# Mutating an antibody Fv against an ArsR family regulator

The target is an ArsR family transcriptional regulator from Spirochaetales: MDMGTFCSDPLIDEYSKKLKVCGHPVRLKLLCAISKQDDTCVTNLWNCLGESQPVISQHLAVLKESGIVDCTVQKNKRIYSIADDFIRDLVAKIVDEKRSP

The starting Fv, with heavy (H:) and light (L:) chains each numbered sequentially: VH: EVQLVESGGGLVQPGGSLRLSCAASGYISSNRRTHWVRQAPGKGLEWVGYNDPLAGNSNYNEKFKGRFTISSDKSKNTAYLQMNSLRAEDTAVYYCSRQRNLRTLAYWGQGTLVTVSS VL: DIQMTQSPSSLSASVGDRVTITCRASQAIGDHLAWYQQKPGKAPKLLIYSASKLQTGVPSRFSGSGSGTDFTLTISSLQPEDFATYYCQESEDIQLTFGQGTKVEIK

The two are predicted to dock like this:
């Protein structure tokens, strides 16, 4: 492994940006909620997390701008899903974590 | 090293059914979306649909509504394409692909030929 | 659905030539566009993602540019192994759409 190639690897820089975006408590909760719901519209996320609608909308915009989630319109509803493959694996590890009784 | 292997192609009569498999080996996550893309002889690429094993849903090209079902088995890191009510125009090479980022298809199998003919 | 139109449908070029292929989306897709190379009898291979980012292992003579609706794939110095069909694909919508392809033939 060439250290010069490693230190300049743009994939590492790309993943660093994604991890920084996902590290916010509200955004990580949003990602986990999105992964568990069939119909994840803005209203459902707002009600689920107990945050104000403007706060939720701001965090969703950050996630979308970073390419981590996508949003499509289906029957006049905005449906969110995790578009980023690396973040899908991260979220899967969190939501699949065993819970003690 | 990531490898995707399609199987289950062959000759089938019109009106018949066929199930294709896409088995992943190497270091590819079982949480990735698997897409199916087909290519009729001499034609371009046509998206069939995908299954999302994390969300537990599938999405399809509207052209194939009701005839094709895409599913996955995370424990086997394998995806499936069930094709019913096959027609001559469904004759194509069927590729599976695993999504990486932003619905970009980074991992591809070598394809399996489906021929629908009397 | 988003429609993707490639131009030209085919072209002939010599080794060493600069080759340009264009792709136009029917509506704005930001930078959510990928380019693929397909050789006869082989599966497609990802070249460019996010309009301009080079996939790992792809030679630097390949480059992508554009945003919104107009996108370009450039091969700066065509090599014998570059004869193939090239496809663009939008990644903005849940319904994935490929362009019709551009066949590049070596003279």

Every structure and binding outcome here is a prediction from a modelled interface, not a measurement.

1. Is H:Asp52→Trp, in CDR-H2, an upgrade over the starting baseline, which has no reliable pose to read contacts from? No, it is a predicted downgrade. The variant has no reliable pose either, so contacts cannot explain the loss.

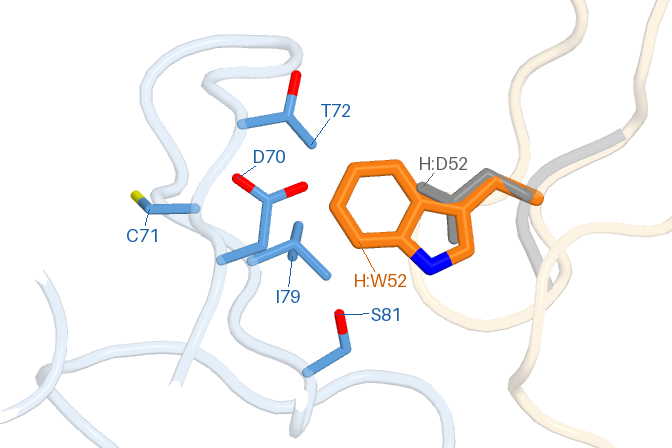
H:Asp52→Trp near target Asp70, Thr72 and Ile79, with the old binder laid onto the new pose (old side chain gray, new orange, target blue). The close-ups each come from a single predicted structure, whose polar contacts are dashed; a bond that most other predictions lack is treated as absent in the text.

2. Does H:Asn31→Glu, at a CDR-H1 position whose partners are still unknown, make the binder stickier? No, it is predicted to be less sticky. The placement remains uncertain, and so does the cause.

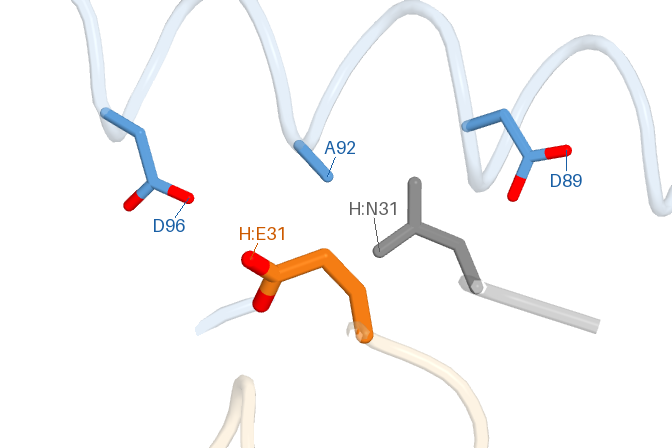
H:Asn31→Glu with target Asp89, Ala92 and Asp96.

3. Would H:Ala55→Ser, at a CDR-H2 position with no established contacts, help or hurt? It is predicted to help, and becomes the baseline. A credible pose emerges, with the serine against target Asp38. Its small polar side chain may suit this acidic loop better than a methyl group does.

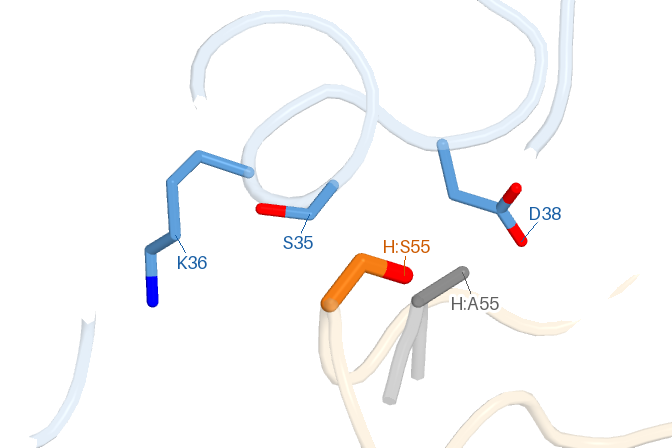
H:Ala55→Ser with target Ser35, Lys36 and Asp38.

4. H:Arg32 in CDR-H1 rests on target Asp85 and forms salt bridges with it and Asp89. Is H:Arg32→Tyr expected to keep, gain or lose binding? It is likely to lose a great deal. The pose becomes uncertain, probably because neutral tyrosine cannot supply the charge that pairs with this acidic helix.

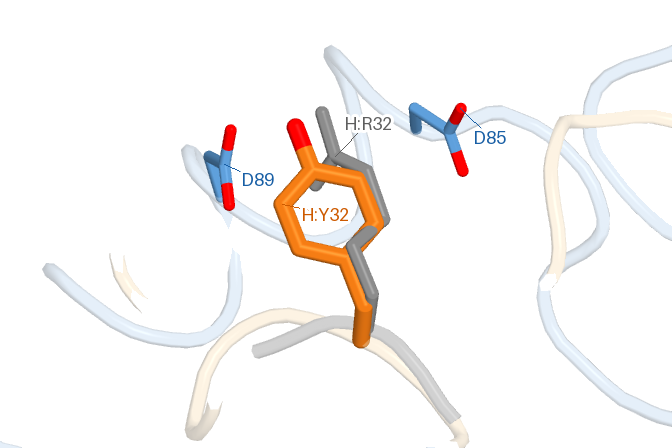
H:Arg32→Tyr laid onto the earlier pose, with target Asp85 and Asp89.

5. H:Ser29 in CDR-H1 hydrogen-bonds to target Asp89. Is H:Ser29→Lys an upgrade? No, it is a predicted downgrade, with no dependable pose. Lysine could in principle pair with aspartate, but its long side chain may not fit here.

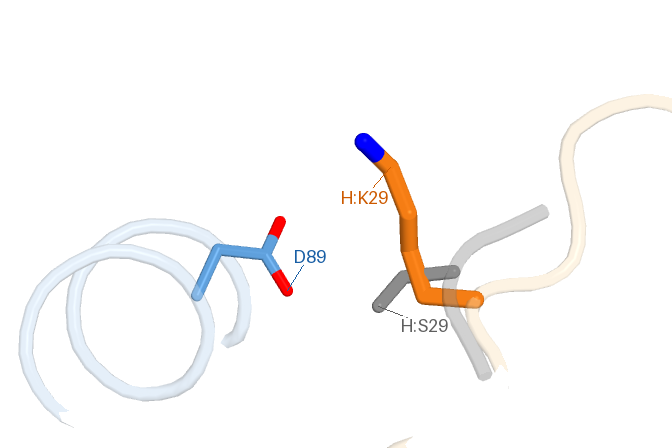
H:Ser29→Lys with target Asp89.

6. H:Arg33 in CDR-H1 forms salt bridges with target Asp38 and Asp39, H:Asp52 forms one with target Arg88, and H:Leu102 in CDR-H3 shares a backbone hydrogen bond with target Ala83. Does H:Arg33→Lys/H:Asp52→Glu/H:Leu102→Val make the binder stickier? No, it is modelled as far less sticky, and cannot be placed reliably. All charges are preserved, which suggests that side-chain length or shape matters, though no single mutation can be blamed.

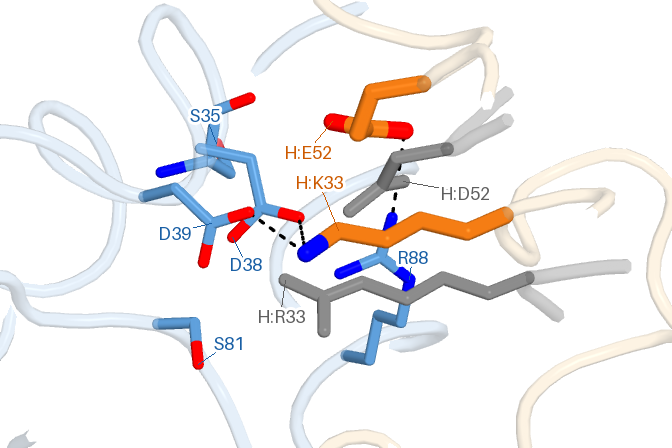
H:Arg33→Lys/H:Asp52→Glu with target Asp38, Asp39 and Arg88.

7. H:Arg32 pairs with target Asp85 and Asp89, H:Ser55 touches target Asp38, and H:Ser58 in CDR-H2 has no regular partner. Would H:Arg32→Tyr/H:Ser55→Ala/H:Ser58→Thr help or hurt? It is predicted to hurt, and the pose is unresolved. Earlier variants cast suspicion on the first two mutations, but contacts do not explain why the loss is smaller than with tyrosine alone.

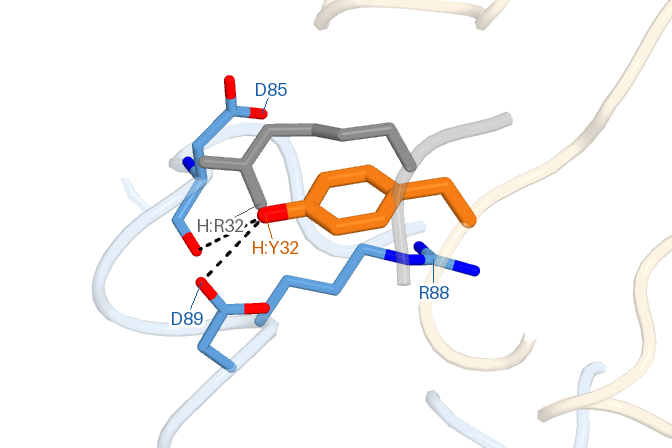
H:Arg32→Tyr with target Asp85, Arg88 and Asp89.

8. Is H:Ser29→Gly, which removes the hydroxyl from a residue bonded to target Asp89, expected to keep, gain or lose binding? It is likely to keep it, and the baseline stands. Glycine makes no lasting contact. The H:Arg33 salt bridges to target Asp38 and Asp39 also disappear, as does the H:Tyr50 hydrogen bond to Asp39, so these links seem dispensable.

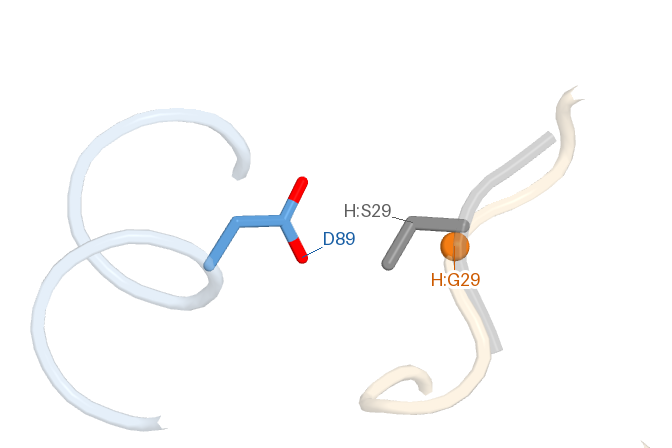
H:Ser29→Gly with target Asp89.

9. Is H:Arg32→Lys, at the residue bridging target Asp85 and Asp89, an upgrade? No, it is a predicted sideways move, and arginine stays. Lysine retains only the Asp85 salt bridge, and H:Asn101 stops resting on that aspartate. Set beside the tyrosine result, this suggests that a positive charge reaching Asp85 is what counts.

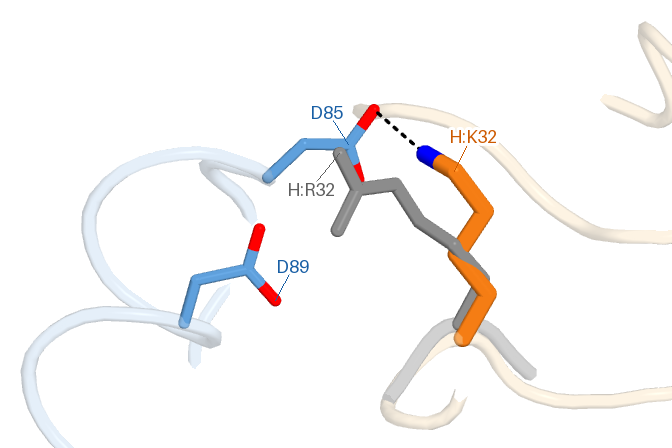
H:Arg32→Lys with target Asp85 and Asp89.

10. H:Arg32 pairs with the acidic helix, H:Ser55 lies against target Asp38, and H:Asn57 in CDR-H2 grazes target Gln37 and Asp38. Does H:Arg32→His/H:Ser55→Ile/H:Asn57→Asp make the binder stickier? No, it is computed to be less sticky, with no clear pose. A mostly neutral histidine, a bulkier isoleucine and a new negative charge near Asp38 could each contribute.

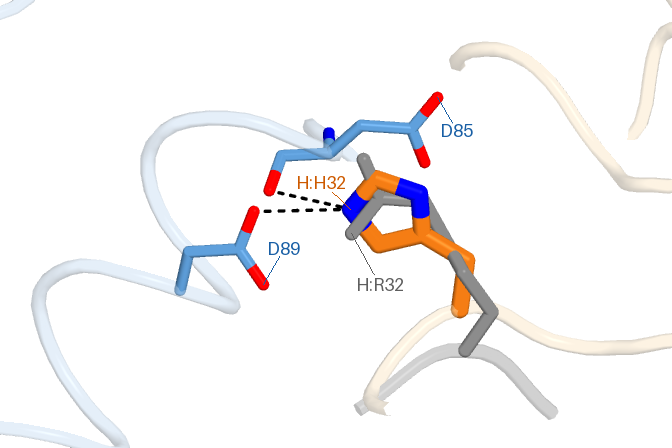
H:Arg32→His with target Asp85 and Asp89.

11. H:Ser29 hydrogen-bonds to target Asp89, H:Asp52 pairs with target Arg88, and H:Asn59 in CDR-H2 hydrogen-bonds to target Asp39. Would H:Ser29→Arg/H:Asp52→Gly/H:Asn59→Ser help or hurt? It is predicted to hurt badly, and no trustworthy pose remains. Removing the partner of Arg88 and crowding position H:29 are plausible causes, but this variant cannot separate them.

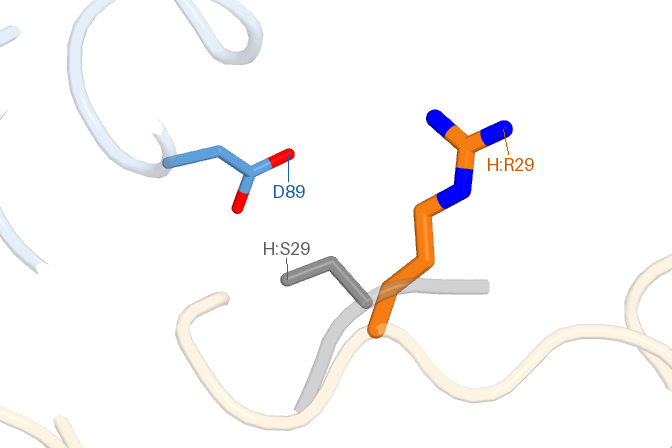
H:Ser29→Arg laid onto the earlier pose, with target Asp89.

12. H:Tyr50 in CDR-H2 hydrogen-bonds to target Asp39. Is H:Tyr50→Asp expected to keep, gain or lose binding? It is likely to lose binding, and its placement is uncertain. That bond vanishes without cost in variant 8, so the likelier trouble is the missing aromatic ring or a negative charge facing an acidic loop.

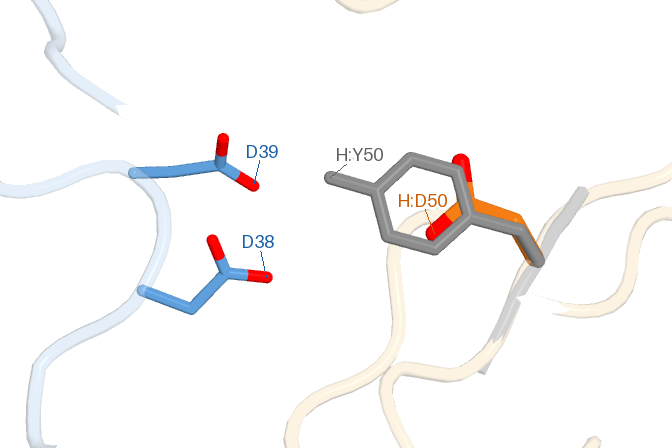
H:Tyr50→Asp laid onto the earlier pose, with target Asp38 and Asp39.

13. H:Asn101 in CDR-H3 sits against target Asp84 and Asp85, hydrogen-bonding to the latter through both backbone and side chain. Is H:Asn101→Gly an upgrade? Yes, it is a large predicted upgrade, and the new baseline. Glycine keeps the backbone bond to Asp85. Target Asp70 gains packing from H:Leu102 and a hydrogen bond from L:His32 but loses its salt bridge to H:Arg103, while H:Ser55 leaves target Asp38. Glycine's small size and flexibility may let the loop settle more comfortably.

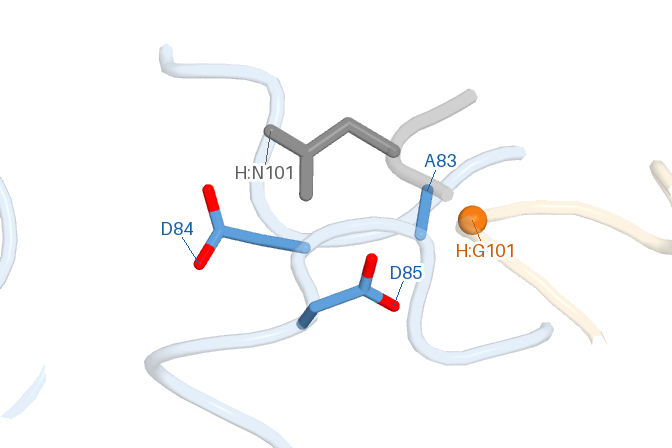
H:Asn101→Gly with target Ala83, Asp84 and Asp85.

14. H:Ser30 in CDR-H1 and L:Gly30 in CDR-L1 have no consistent contacts, and L:Asp93 in CDR-L3 just brushes target Gln74. Does H:Ser30→Pro/L:Gly30→Lys/L:Asp93→Tyr make the binder stickier? Yes, it is predicted to be stickier, and all three join the baseline. Proline has no regular partner, lysine sits near the like-charged target Lys64, and tyrosine skims target Thr72 and Val73, which hardly explains the gain. The effect may be indirect: H:Leu54 now packs against target Ser35 and H:Leu102 against Ala83, although the L:His32 bond is lost. No one mutation can take the credit.

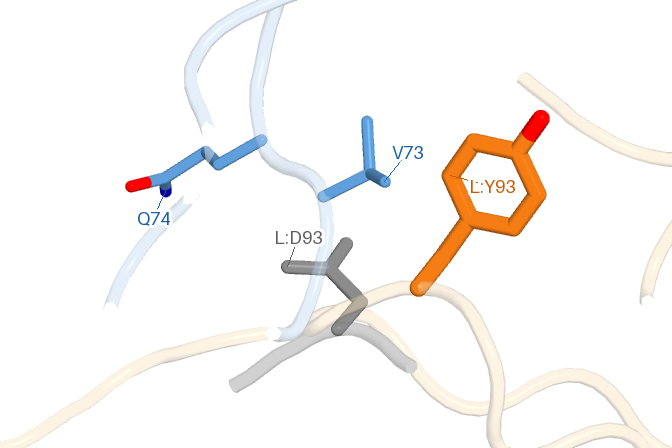
L:Asp93→Tyr with target Val73 and Gln74.

15. H:Ser29 bonds to target Asp89, H:Ser55 now touches target Lys36 and shares a backbone hydrogen bond with Ser35, and L:Ile94 in CDR-L3 leans on target Gln74. Would H:Ser29→Leu/H:Ser55→Ala/L:Ile94→Leu help or hurt? It is predicted to hurt. H:Leu29 and H:Ala55 offer only packing, and H:Asn31 also loses a hydrogen bond to Asp89. L:Leu94 gains a backbone bond to Gln74 and touches target Ile79, while H:Leu54 reaches target Val95 and H:Arg103 bonds to Ser81. The lost polar contacts may outweigh these gains, and variant 3 makes the alanine a suspect.

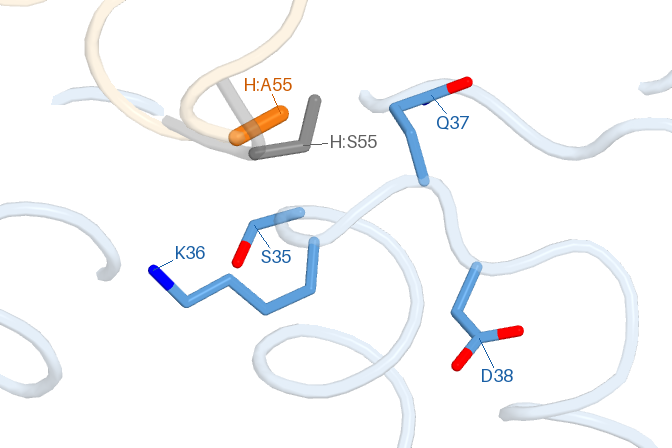
H:Ser55→Ala with target Ser35, Lys36, Gln37 and Asp38.

16. H:Asp52 forms a salt bridge with target Arg88 while lying near the like-charged target Asp38. Is H:Asp52→Gln expected to keep, gain or lose binding? It is likely to lose heavily, and the pose is no longer dependable. The salt bridge probably outweighs any repulsion, and a need for a short acidic side chain fits every substitution tried here.

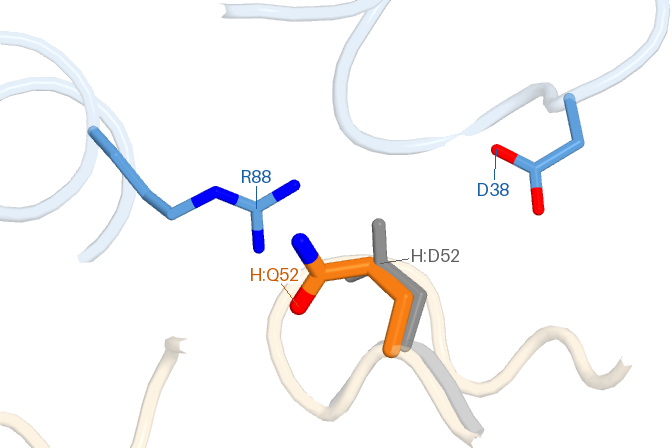
H:Asp52→Gln laid onto the earlier pose, with target Asp38 and Arg88.

17. H:Arg33 now has no salt bridges to the target and sits near its positive Arg88. Is H:Arg33→Ser an upgrade? No, it is a predicted downgrade. Serine makes no persistent contact, and H:Leu54 loses its backbone bond to target Lys36, although H:Asn59 gains a bond to target Gln74 and L:Ile94 meets Thr72. Arginine may help hold the neighbouring loops in place, since its direct contacts do not explain its value.

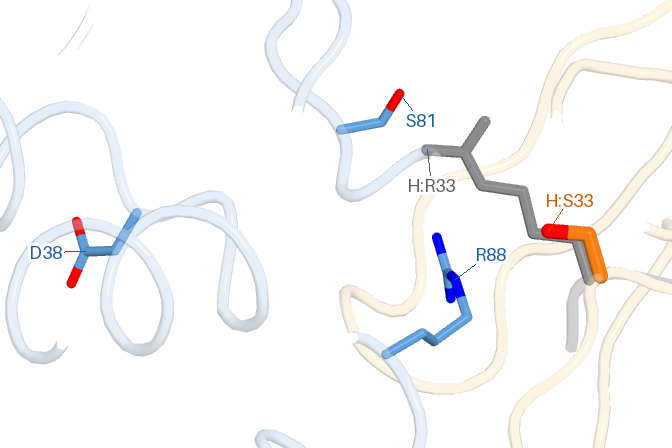
H:Arg33→Ser with target Asp38, Ser81 and Arg88.

18. H:Leu102 nestles against target Asp70 and Ala83. Does H:Leu102→Ile make the binder stickier? No, it is modelled as about equally sticky, and leucine stays. Isoleucine touches the same residues, so the site seems to accept either hydrophobic shape.

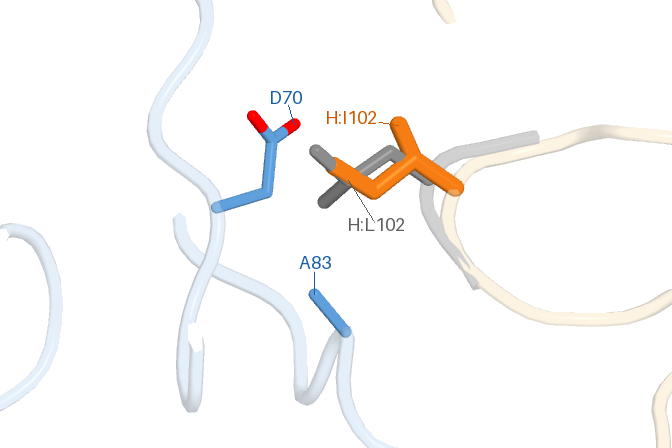
H:Leu102→Ile with target Asp70 and Ala83.

The best design overall is variant 14, carrying H:Ser30→Pro/H:Ala55→Ser/H:Asn101→Gly/L:Gly30→Lys/L:Asp93→Tyr: VH: EVQLVESGGGLVQPGGSLRLSCAASGYISPNRRTHWVRQAPGKGLEWVGYNDPLSGNSNYNEKFKGRFTISSDKSKNTAYLQMNSLRAEDTAVYYCSRQRGLRTLAYWGQGTLVTVSS VL: DIQMTQSPSSLSASVGDRVTITCRASQAIKDHLAWYQQKPGKAPKLLIYSASKLQTGVPSRFSGSGSGTDFTLTISSLQPEDFATYYCQESEYIQLTFGQGTKVEIK

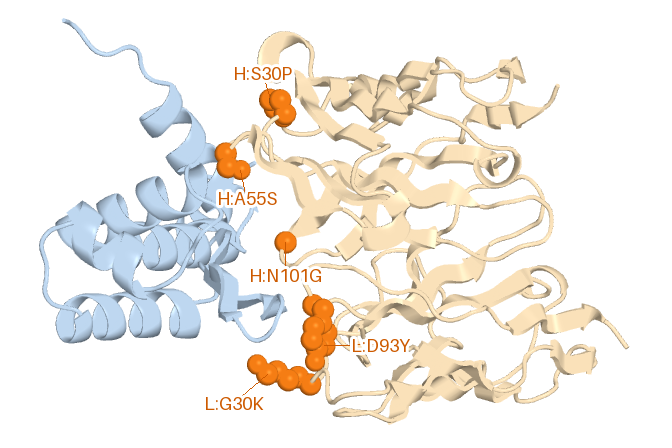
The final complex, with the target pale blue, the binder pale orange and the side chains that differ from the start as orange spheres.

This design is predicted to bind far better than the start, with moderate confidence in its modelled interface. Against the target helix bearing Asp85 and Arg88, the predictions favor complementary charges: arginine or lysine at H:32 for Asp85, and aspartate at H:52 for Arg88. H:Asn31 hydrogen-bonds to the same helix, and the framework residue H:Lys74, never varied, pairs with target Asp96.

Around those charges, the predictions favor small residues that make backbone hydrogen bonds: glycine at H:101 beside target Asp85, and serine at H:55 beside target Ser35. Packing comes from H:Leu54 and from leucine or isoleucine at H:102, while H:29 accepts serine or glycine. They also favor keeping H:Arg33 and H:Tyr50, although neither shows an attractive contact with the target in the final model. They weigh against long side chains at H:29, new acids at H:31 or H:50, and above all the loss of charge at H:32 or H:52.